Q: The target is bis(5'-adenosyl)-triphosphatase from Mesangiospermae.

Target sequence: MVNLRPLLPAHVLVCPRRLVPRFTDLTADETSDLWLTAQKVGSKLETFHNASSLTLAIQDGPQAGQTVPHVHIHILPRKGGDFEKNDEIYDALDEKEKELKQKLDLDKDRG

Starting minibinder: GESEAERARRLLRELAELLAADPELRGNDVVVLVLAPEDLPNPVVYPDANGRRLNVVVMSESSADFRRFFQ

Folding the sequences together gives this model.
Amino acid sequence: MVNLRPLLPAHVLVCPRRLVPRFTDLTADETSDLWLTAQKVGSKLETFHNASSLTLAIQDGPQAGQTVPHVHIHILPRKGGDFEKNDEIYDALDEKEKELKQKLDLDKDRG
Amino acid sequence: GESEAERARRLLRELAELLAADPELRGNDVVVLVLAPEDLPNPVVYPDANGRRLNVVVMSESSADFRRFFQ
């Protein structure tokens, strides 16, 4: 088993192509495509990273931690011991959402 | 002679190509974003089977390309 230490770890998001701010605004076809894609991507990421589980999460709306107004599913391969407590994954998602917002705000003057 | 950075970029490309090659993904109205940290190549875009839709995009989260997608 080849274990790659991430110098530059990747984070995978699955998004509708249309700019849709909220999950409940997706069409039925978009909703189906979104979750079927997440299922397939998750399976491939799990194998690719030699993981044994997945967390798939949507933080939909500002009070749930959404920072970018474009629906996105976080797909996170999981390994035993990756967090001391499993609930820490929610803090990690919040931190990633804050990073996404900061990148968009800092880059707002680029064309 | 592959550095760790070069290996990481190769593996990200391999992952993106693996995802893009799946015929069930190529026709969707869904985009898979593979967000890489700094110092990675420009985005790699894999269109759908009809050449009209983005299926898989590898981009640096530190780049203007990330902003362009969400705009």

A: All structures and binding outcomes here are computed predictions, not measurements.

Q: Binder Asn28 touches target Asp33 and hydrogen-bonds to Thr37, while binder Val30 rests on both and on target Leu34. What happens to binding with N28K and V30W?

A: Predicted binding decreases, so the starting design remains the current lead. Lys28 loses the hydrogen bond, and Trp30 loses target Leu34. Tryptophan may be too bulky here, though the swaps aren't tested separately.

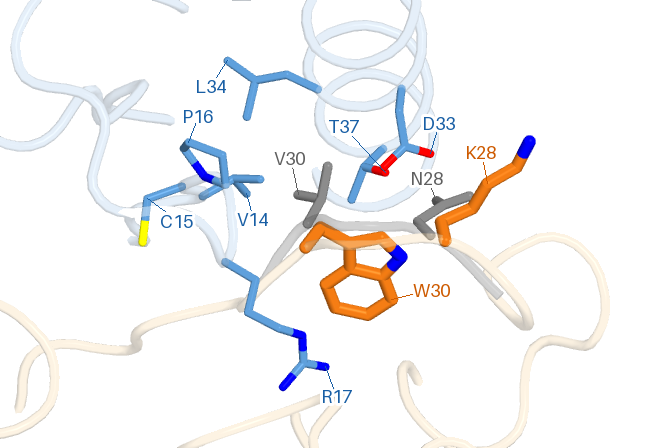
V30W and N28K near target Asp33, Leu34 and Thr37, with old side chains gray, new ones orange and target residues blue. Throughout, dashed lines are the polar contacts of just the one model drawn; the discussion ignores those that don't recur across predictions.

Q: Binder Leu54, in a loop, hydrogen-bonds through its backbone to target Arg17. Is L54D enhancing, neutral or detrimental?

A: Enhancing, by prediction, and this variant becomes the current lead. Asp54 keeps the backbone bond, and binder Asn28 gains one to the same arginine. A negative charge plausibly suits that positive neighbor, although no salt bridge appears.

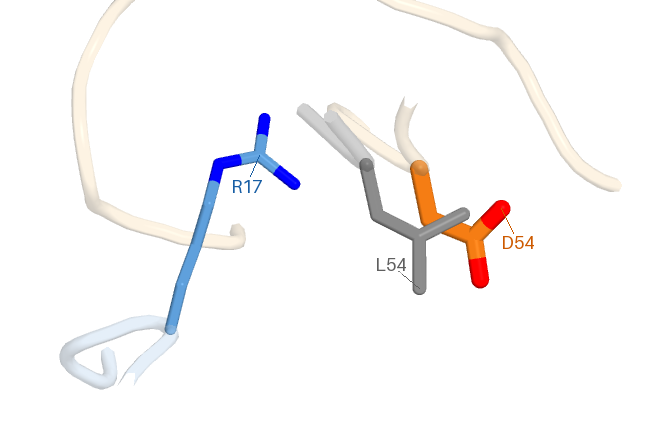
L54D beside target Arg17.

Q: Glu24, in the binder's second helix, forms a salt bridge with target Lys40. How would E24W change the interaction?

A: It likely wouldn't change predicted binding, so Glu24 stays. Trp24 lies against target Leu36 and Lys40, and that nonpolar contact may offset the lost charge pair.

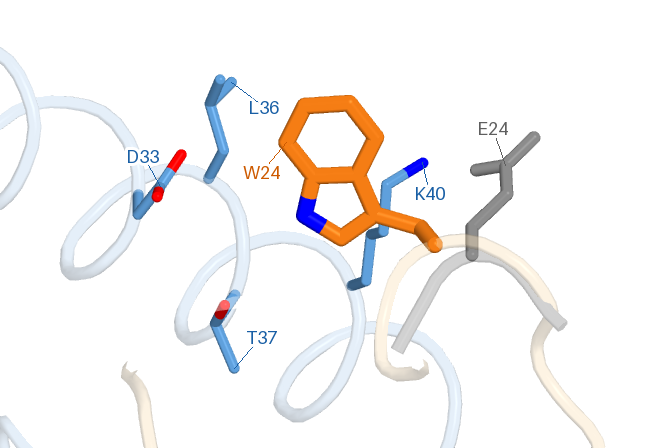
E24W near target Leu36 and Lys40.

Q: Phe69, in the binder's tail, touches target Cys15 and His70. How does the F69I variant compare with the current lead?

A: It falls short in predicted affinity and is dropped. Ile69 finds no lasting contact with the target, perhaps because its shorter, branched side chain lacks the ring's reach.

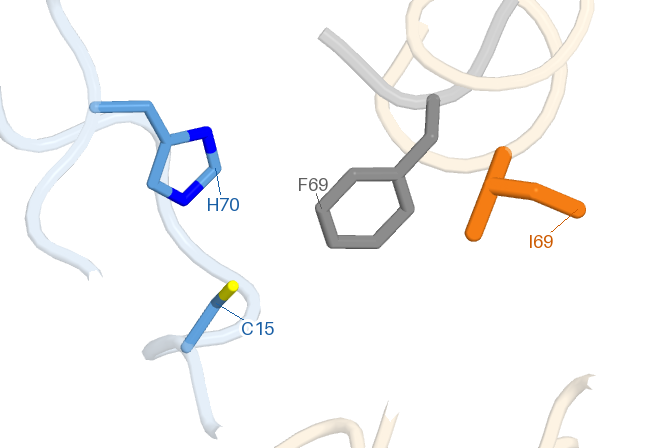
F69I near target Cys15 and His70.

Q: What happens with L12W, S63K, R67N and F70P together? Binder Leu12 touches target Ala10. In the binder's tail, Ser63 has no steady partner, Arg67 meets target Leu104 and Asp107, and Phe70 meets target Val68 and His70.

A: Predicted binding increases, and all four swaps carry forward. The new side chains only graze the target: Trp12 at Pro9 and Ala10, Lys63 at Lys103, Asn67 at Leu104, and Pro70 at Arg17. Binder Glu61 gains a backbone hydrogen bond to target Lys103. The tail may settle differently, but these contacts don't readily explain the gain.

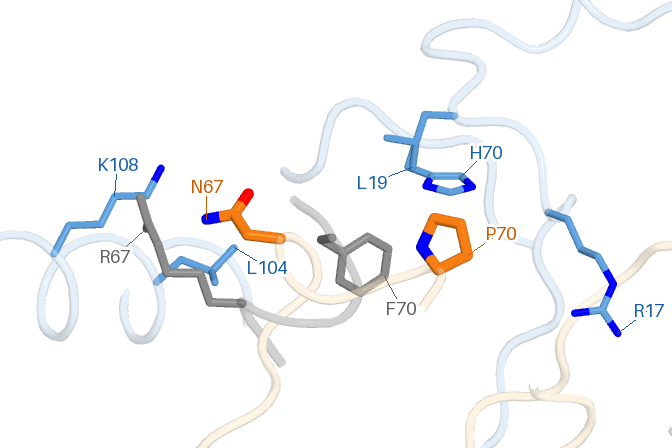
F70P and R67N near target Arg17, His70 and Leu104, with the old binder laid onto the new pose.

Q: Binder Val31 pairs backbones with target Cys15 and touches Arg17. Binder Glu61 forms a salt bridge with target Lys96, near Glu99, besides its bond to Lys103. How would you classify V31L with E61P?

A: Neutral in the prediction, so neither is kept. Leu31 preserves the pairing and adds side-chain contact with target Cys15. Pro61 rests against target Lys96 and Glu99. Losing an attraction and a repulsion together may roughly cancel out.

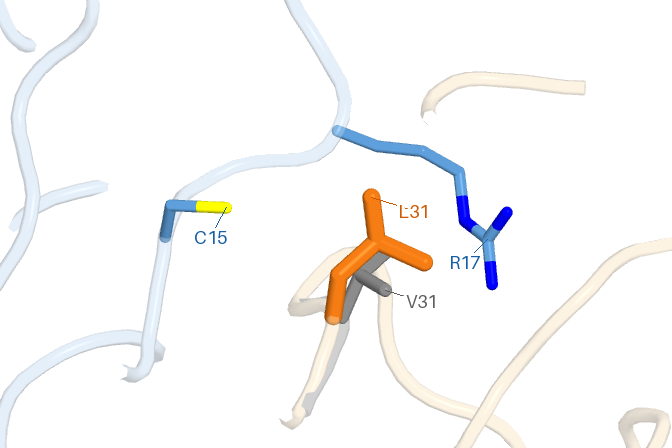
V31L beside target Cys15 and Arg17.

Q: Binder Arg53 lies in a loop against target Arg17, positive beside positive. How would R53W change the interaction?

A: It is predicted to weaken it, so Arg53 stays. Trp53 only brushes the target arginine, and binder Leu19 and Pro37 lose target Val41 and Pro9, respectively. The packing between the arginines may be worth more than removing their repulsion.

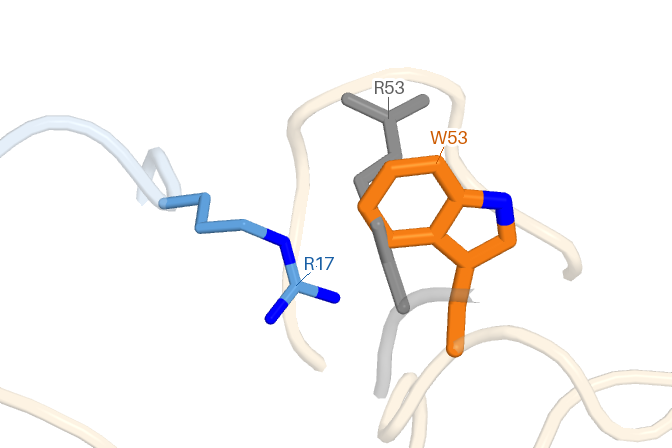
R53W beside target Arg17.

Q: How does a variant with A8V, N28H, L35F and N55D compare? Binder Ala8 grazes target Pro9, and binder Asn55 grazes target Arg17. Binder Asn28 contacts target Arg17, Asp33 and Thr37, while binder Leu35 touches and pairs backbones with target His11.

A: It falls far short in predicted affinity and is discarded. Val8 changes little, His28 trades a hydrogen bond to target Thr37 for one to Asp33, and Asp55 gains a salt bridge with target Arg17. Phe35 contacts target Leu13 but loses the backbone pairing. A frayed strand could outweigh the new bridge, though no swap is isolated.

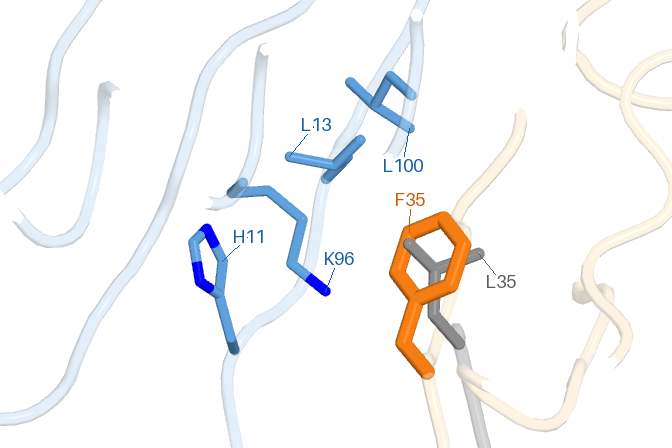
L35F near target His11, Leu13, Lys96 and Leu100.

Q: Binder Val31 and Arg53 both lean on target Arg17, with Val31 also paired to target Cys15. What happens with V31M and R53L?

A: Predicted binding decreases sharply, and the current lead stands. Met31 keeps its pairing, but Leu53 hardly reaches target Arg17, and binder Leu18 and Leu19 lose target Lys44 and Val41, respectively. This fits a useful role for Arg53, though methionine may share the blame.

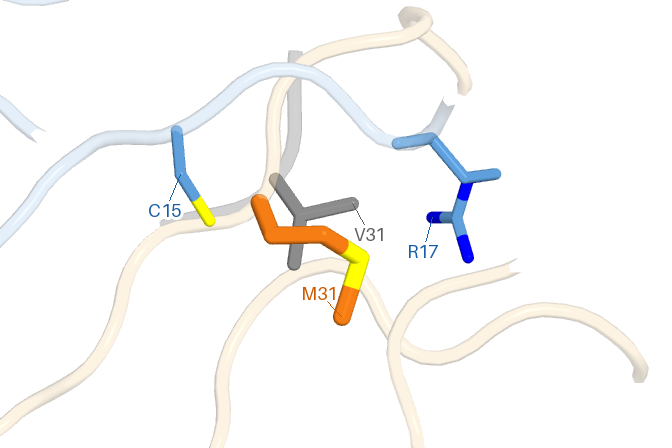
V31M beside target Cys15 and Arg17.

Q: Binder Asn28 hydrogen-bonds to target Arg17 and Thr37 and touches Asp33. Binder Val30 sits on target Asp33, Leu34 and Thr37. Is N28R with V30S enhancing, neutral or detrimental?

A: Enhancing, as modelled, and both join the current lead. Arg28 gives up those hydrogen bonds and lies along target Asp33 and Leu36. Ser30 hydrogen-bonds to target Asp33 and the backbone of Leu34. A small hydroxyl group seems to suit this part of the target helix, and arginine may complement the nearby acid, but their shares are unknown.

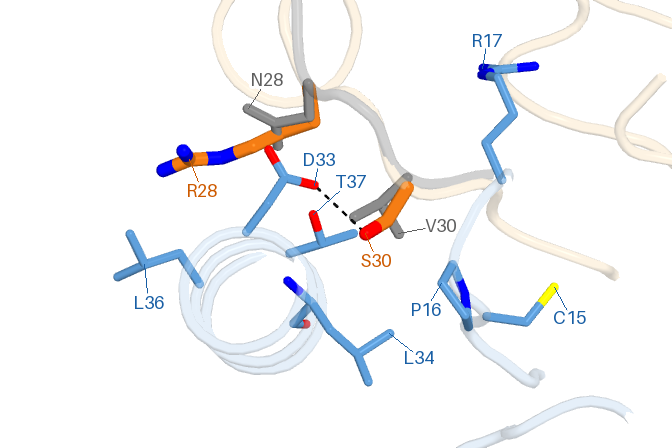
V30S and N28R near target Asp33, Leu34, Leu36 and Thr37.

Q: With binder Ser30 bonded to target Asp33 and Leu34, and binder Val31 contacting target Cys15 and Arg17, how would S30E and V31K change the interaction?

A: They are predicted to weaken it greatly and aren't kept. The binder can't be placed reliably, so its contacts are unknown. Repulsion is a plausible cause, since Glu30 would sit near target Asp33 and Lys31 near target Arg17.

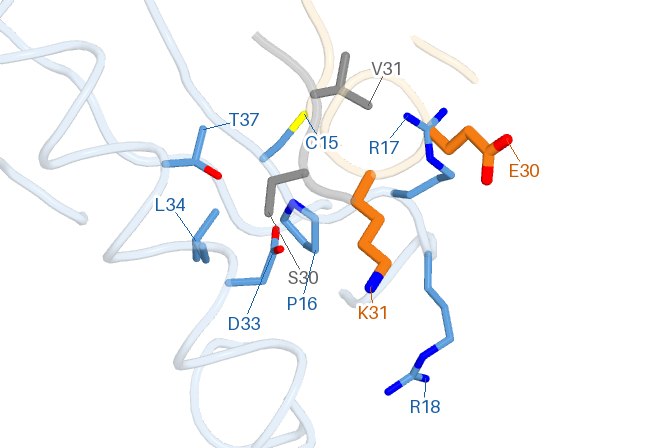
S30E and V31K near target Cys15, Arg17 and Asp33, with the variant laid onto the earlier design's pose.

Q: Leu15, in the binder's first helix, touches target Leu45 and Phe48. Binder Leu33 touches and pairs backbones with target Leu13. How does the variant with L15E and L33M compare?

A: It closely matches the current lead in predicted affinity and doesn't replace it. Both positions keep their contacts, and Glu15 adds a hydrogen bond to target His49. That bond may repay the cost of putting a charge on a nonpolar patch.

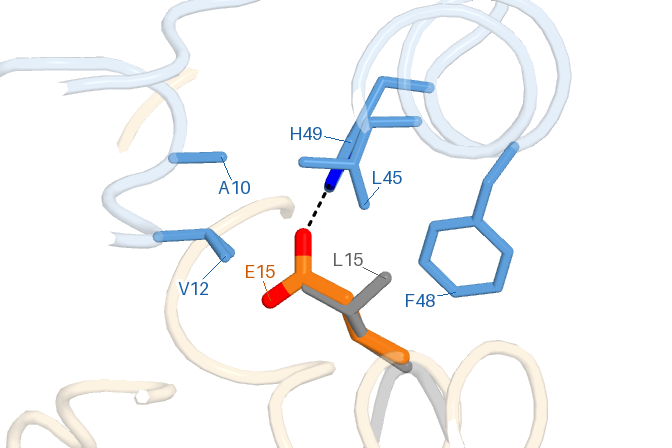
L15E near target Leu45, Phe48 and His49.

Q: Binder Leu33 still lies against target Leu13, and binder Pro70 just skims target Arg17. What happens with L33F and P70L?

A: Predicted binding increases, and both carry forward. Phe33 keeps the backbone pairing while its ring meets target Cys15. Leu70 nestles against target Cys15, Arg17 and Leu19, and binder Gln71 pairs backbones with that arginine. Removing proline may free the tail to lie along the target, though either swap could drive the gain.

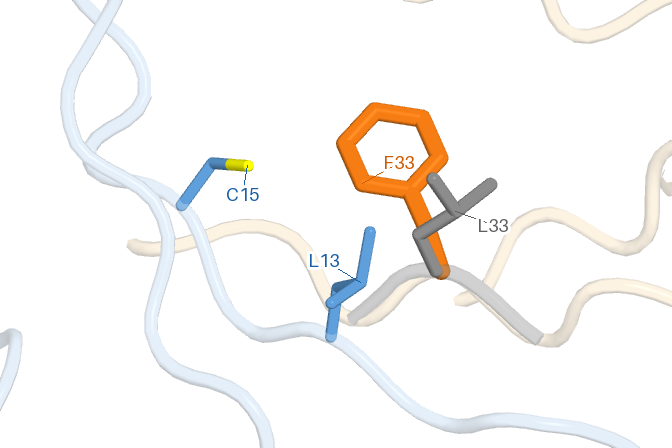
L33F beside target Leu13 and Cys15.

Q: How would you classify W12A, L18R, F33V and F66L together? On the binder, Trp12 touches target Pro9; Leu18 meets target Lys44 and Phe48; Phe33 covers target Cys15; and Phe66 sits among target Leu13, Val68, His70 and Leu100.

A: Strongly detrimental, by prediction, so none is kept. Ala12 has no steady contact, Arg18 loses target Lys44, and Val33 retains only its backbone pairing. Leu66 exchanges target His70 and Leu100 for Cys15 and His72. Shrinking three aromatic side chains probably thins the packing, though the loss can't be assigned to one swap.

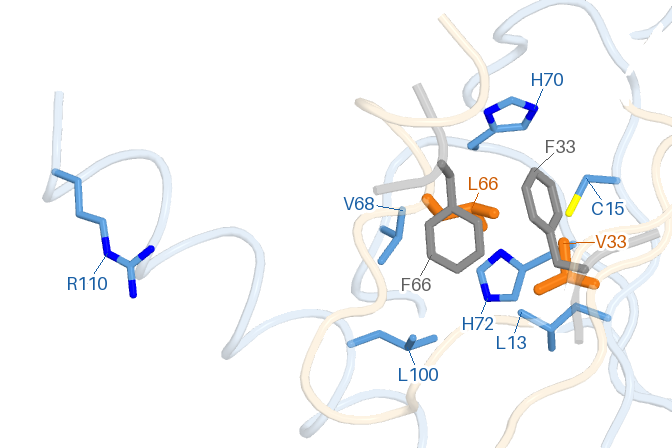
F66L and F33V near target Leu13, Cys15, Val68, His70 and Leu100.

Q: How would L25A, R28V, V31P and P37S change the interaction? On the binder, Leu25 touches target Thr37, Lys40 and Val41; Arg28 meets target Asp33 and Leu36; Val31 pairs with target Cys15; and Pro37 rests on target Arg5 and Ala10.

A: They are expected to weaken it severely, so the current lead stays. No dependable bound arrangement emerges. Proline lacks the backbone NH used in strand pairing, and alanine lacks leucine's reach, so V31P and L25A are reasonable but unproven suspects.

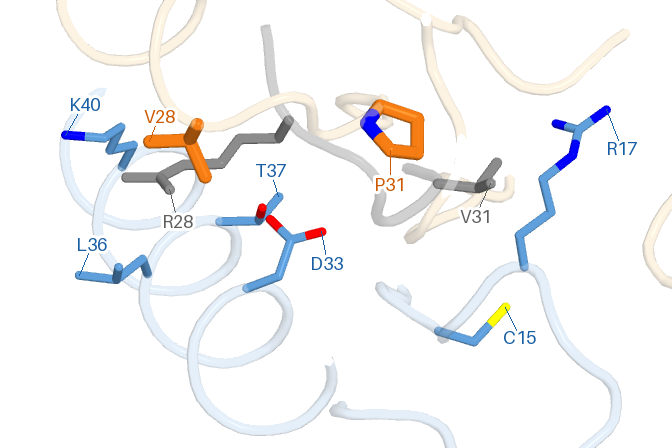
V31P and R28V near target Cys15, Arg17, Asp33 and Leu36.

Q: Binder Leu15 rests on target Leu45 and Phe48, and binder Leu35 pairs with target His11. How does the variant with L15Y and L35F compare?

A: It falls short in predicted affinity and is set aside. Tyr15 adds contacts with target Ala10 and His49, while Phe35 leaves target His11 for Leu13 and Lys96. Both variants containing L35F lose that backbone pairing, suggesting the ring displaces the strand, although the swap is never tested alone.

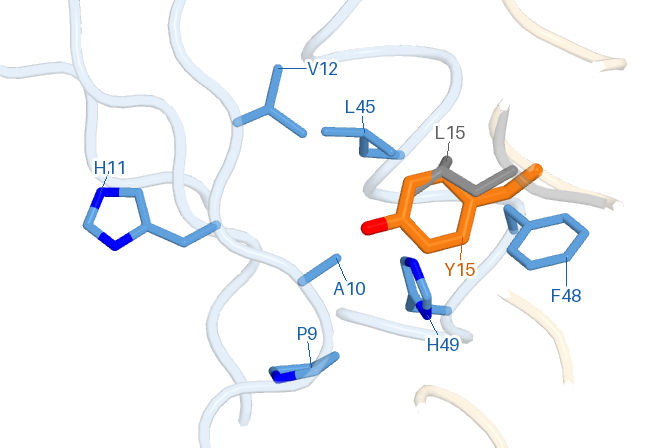
L15Y near target Ala10, Leu45, Phe48 and His49.

Q: Which design is best overall?

A: The current lead, carrying L12W, N28R, V30S, L33F, L54D, S63K, R67N and F70L, is predicted to bind far better than the start.

Its sequence: GESEAERARRLWRELAELLAADPELRGRDSVVFVLAPEDLPNPVVYPDANGRRDNVVVMSESKADFNRFLQ

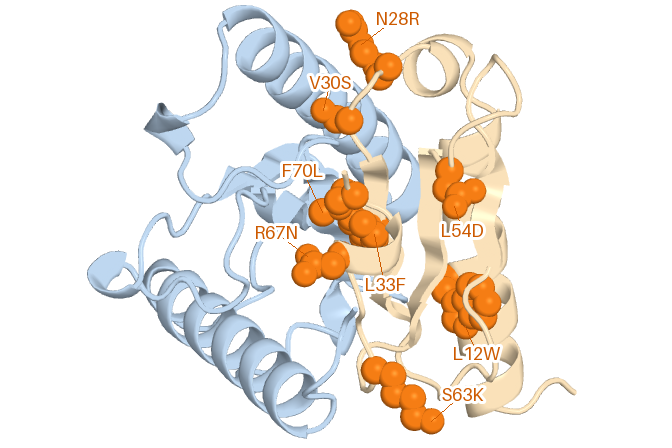
The final complex, with the target pale blue, the binder pale orange and side chains that differ from the start as orange spheres.

Q: What does this target want from a binder?

A: The predictions favor a binder strand whose Val31, Phe33 and Leu35 pair backbones with target Cys15, Leu13 and His11. Alongside it, binder leucines 15, 18, 19 and 25 cover the target helix from Thr37 to Phe48, while binder Asp22 and Glu24 pair with target Lys44 and Lys40. Binder positions 15 and 24 tolerate some change.

In the binder's loops, they favor small, polar Ser30 together with Arg28 near target Asp33, and Arg53 with acidic Asp54 near target Arg17. The favored tail places nonpolar Phe66 by target Leu13 and Val68, and Leu70 by target Cys15 and Leu19.

They disfavor replacing binder Arg53 with a nonpolar residue or Phe69 with isoleucine. Judging from combined swaps, they also disfavor bulk at binder positions 30 and 35, an acid at 30, lysine or proline at 31, and trimming the aromatics at 12, 33 and 66.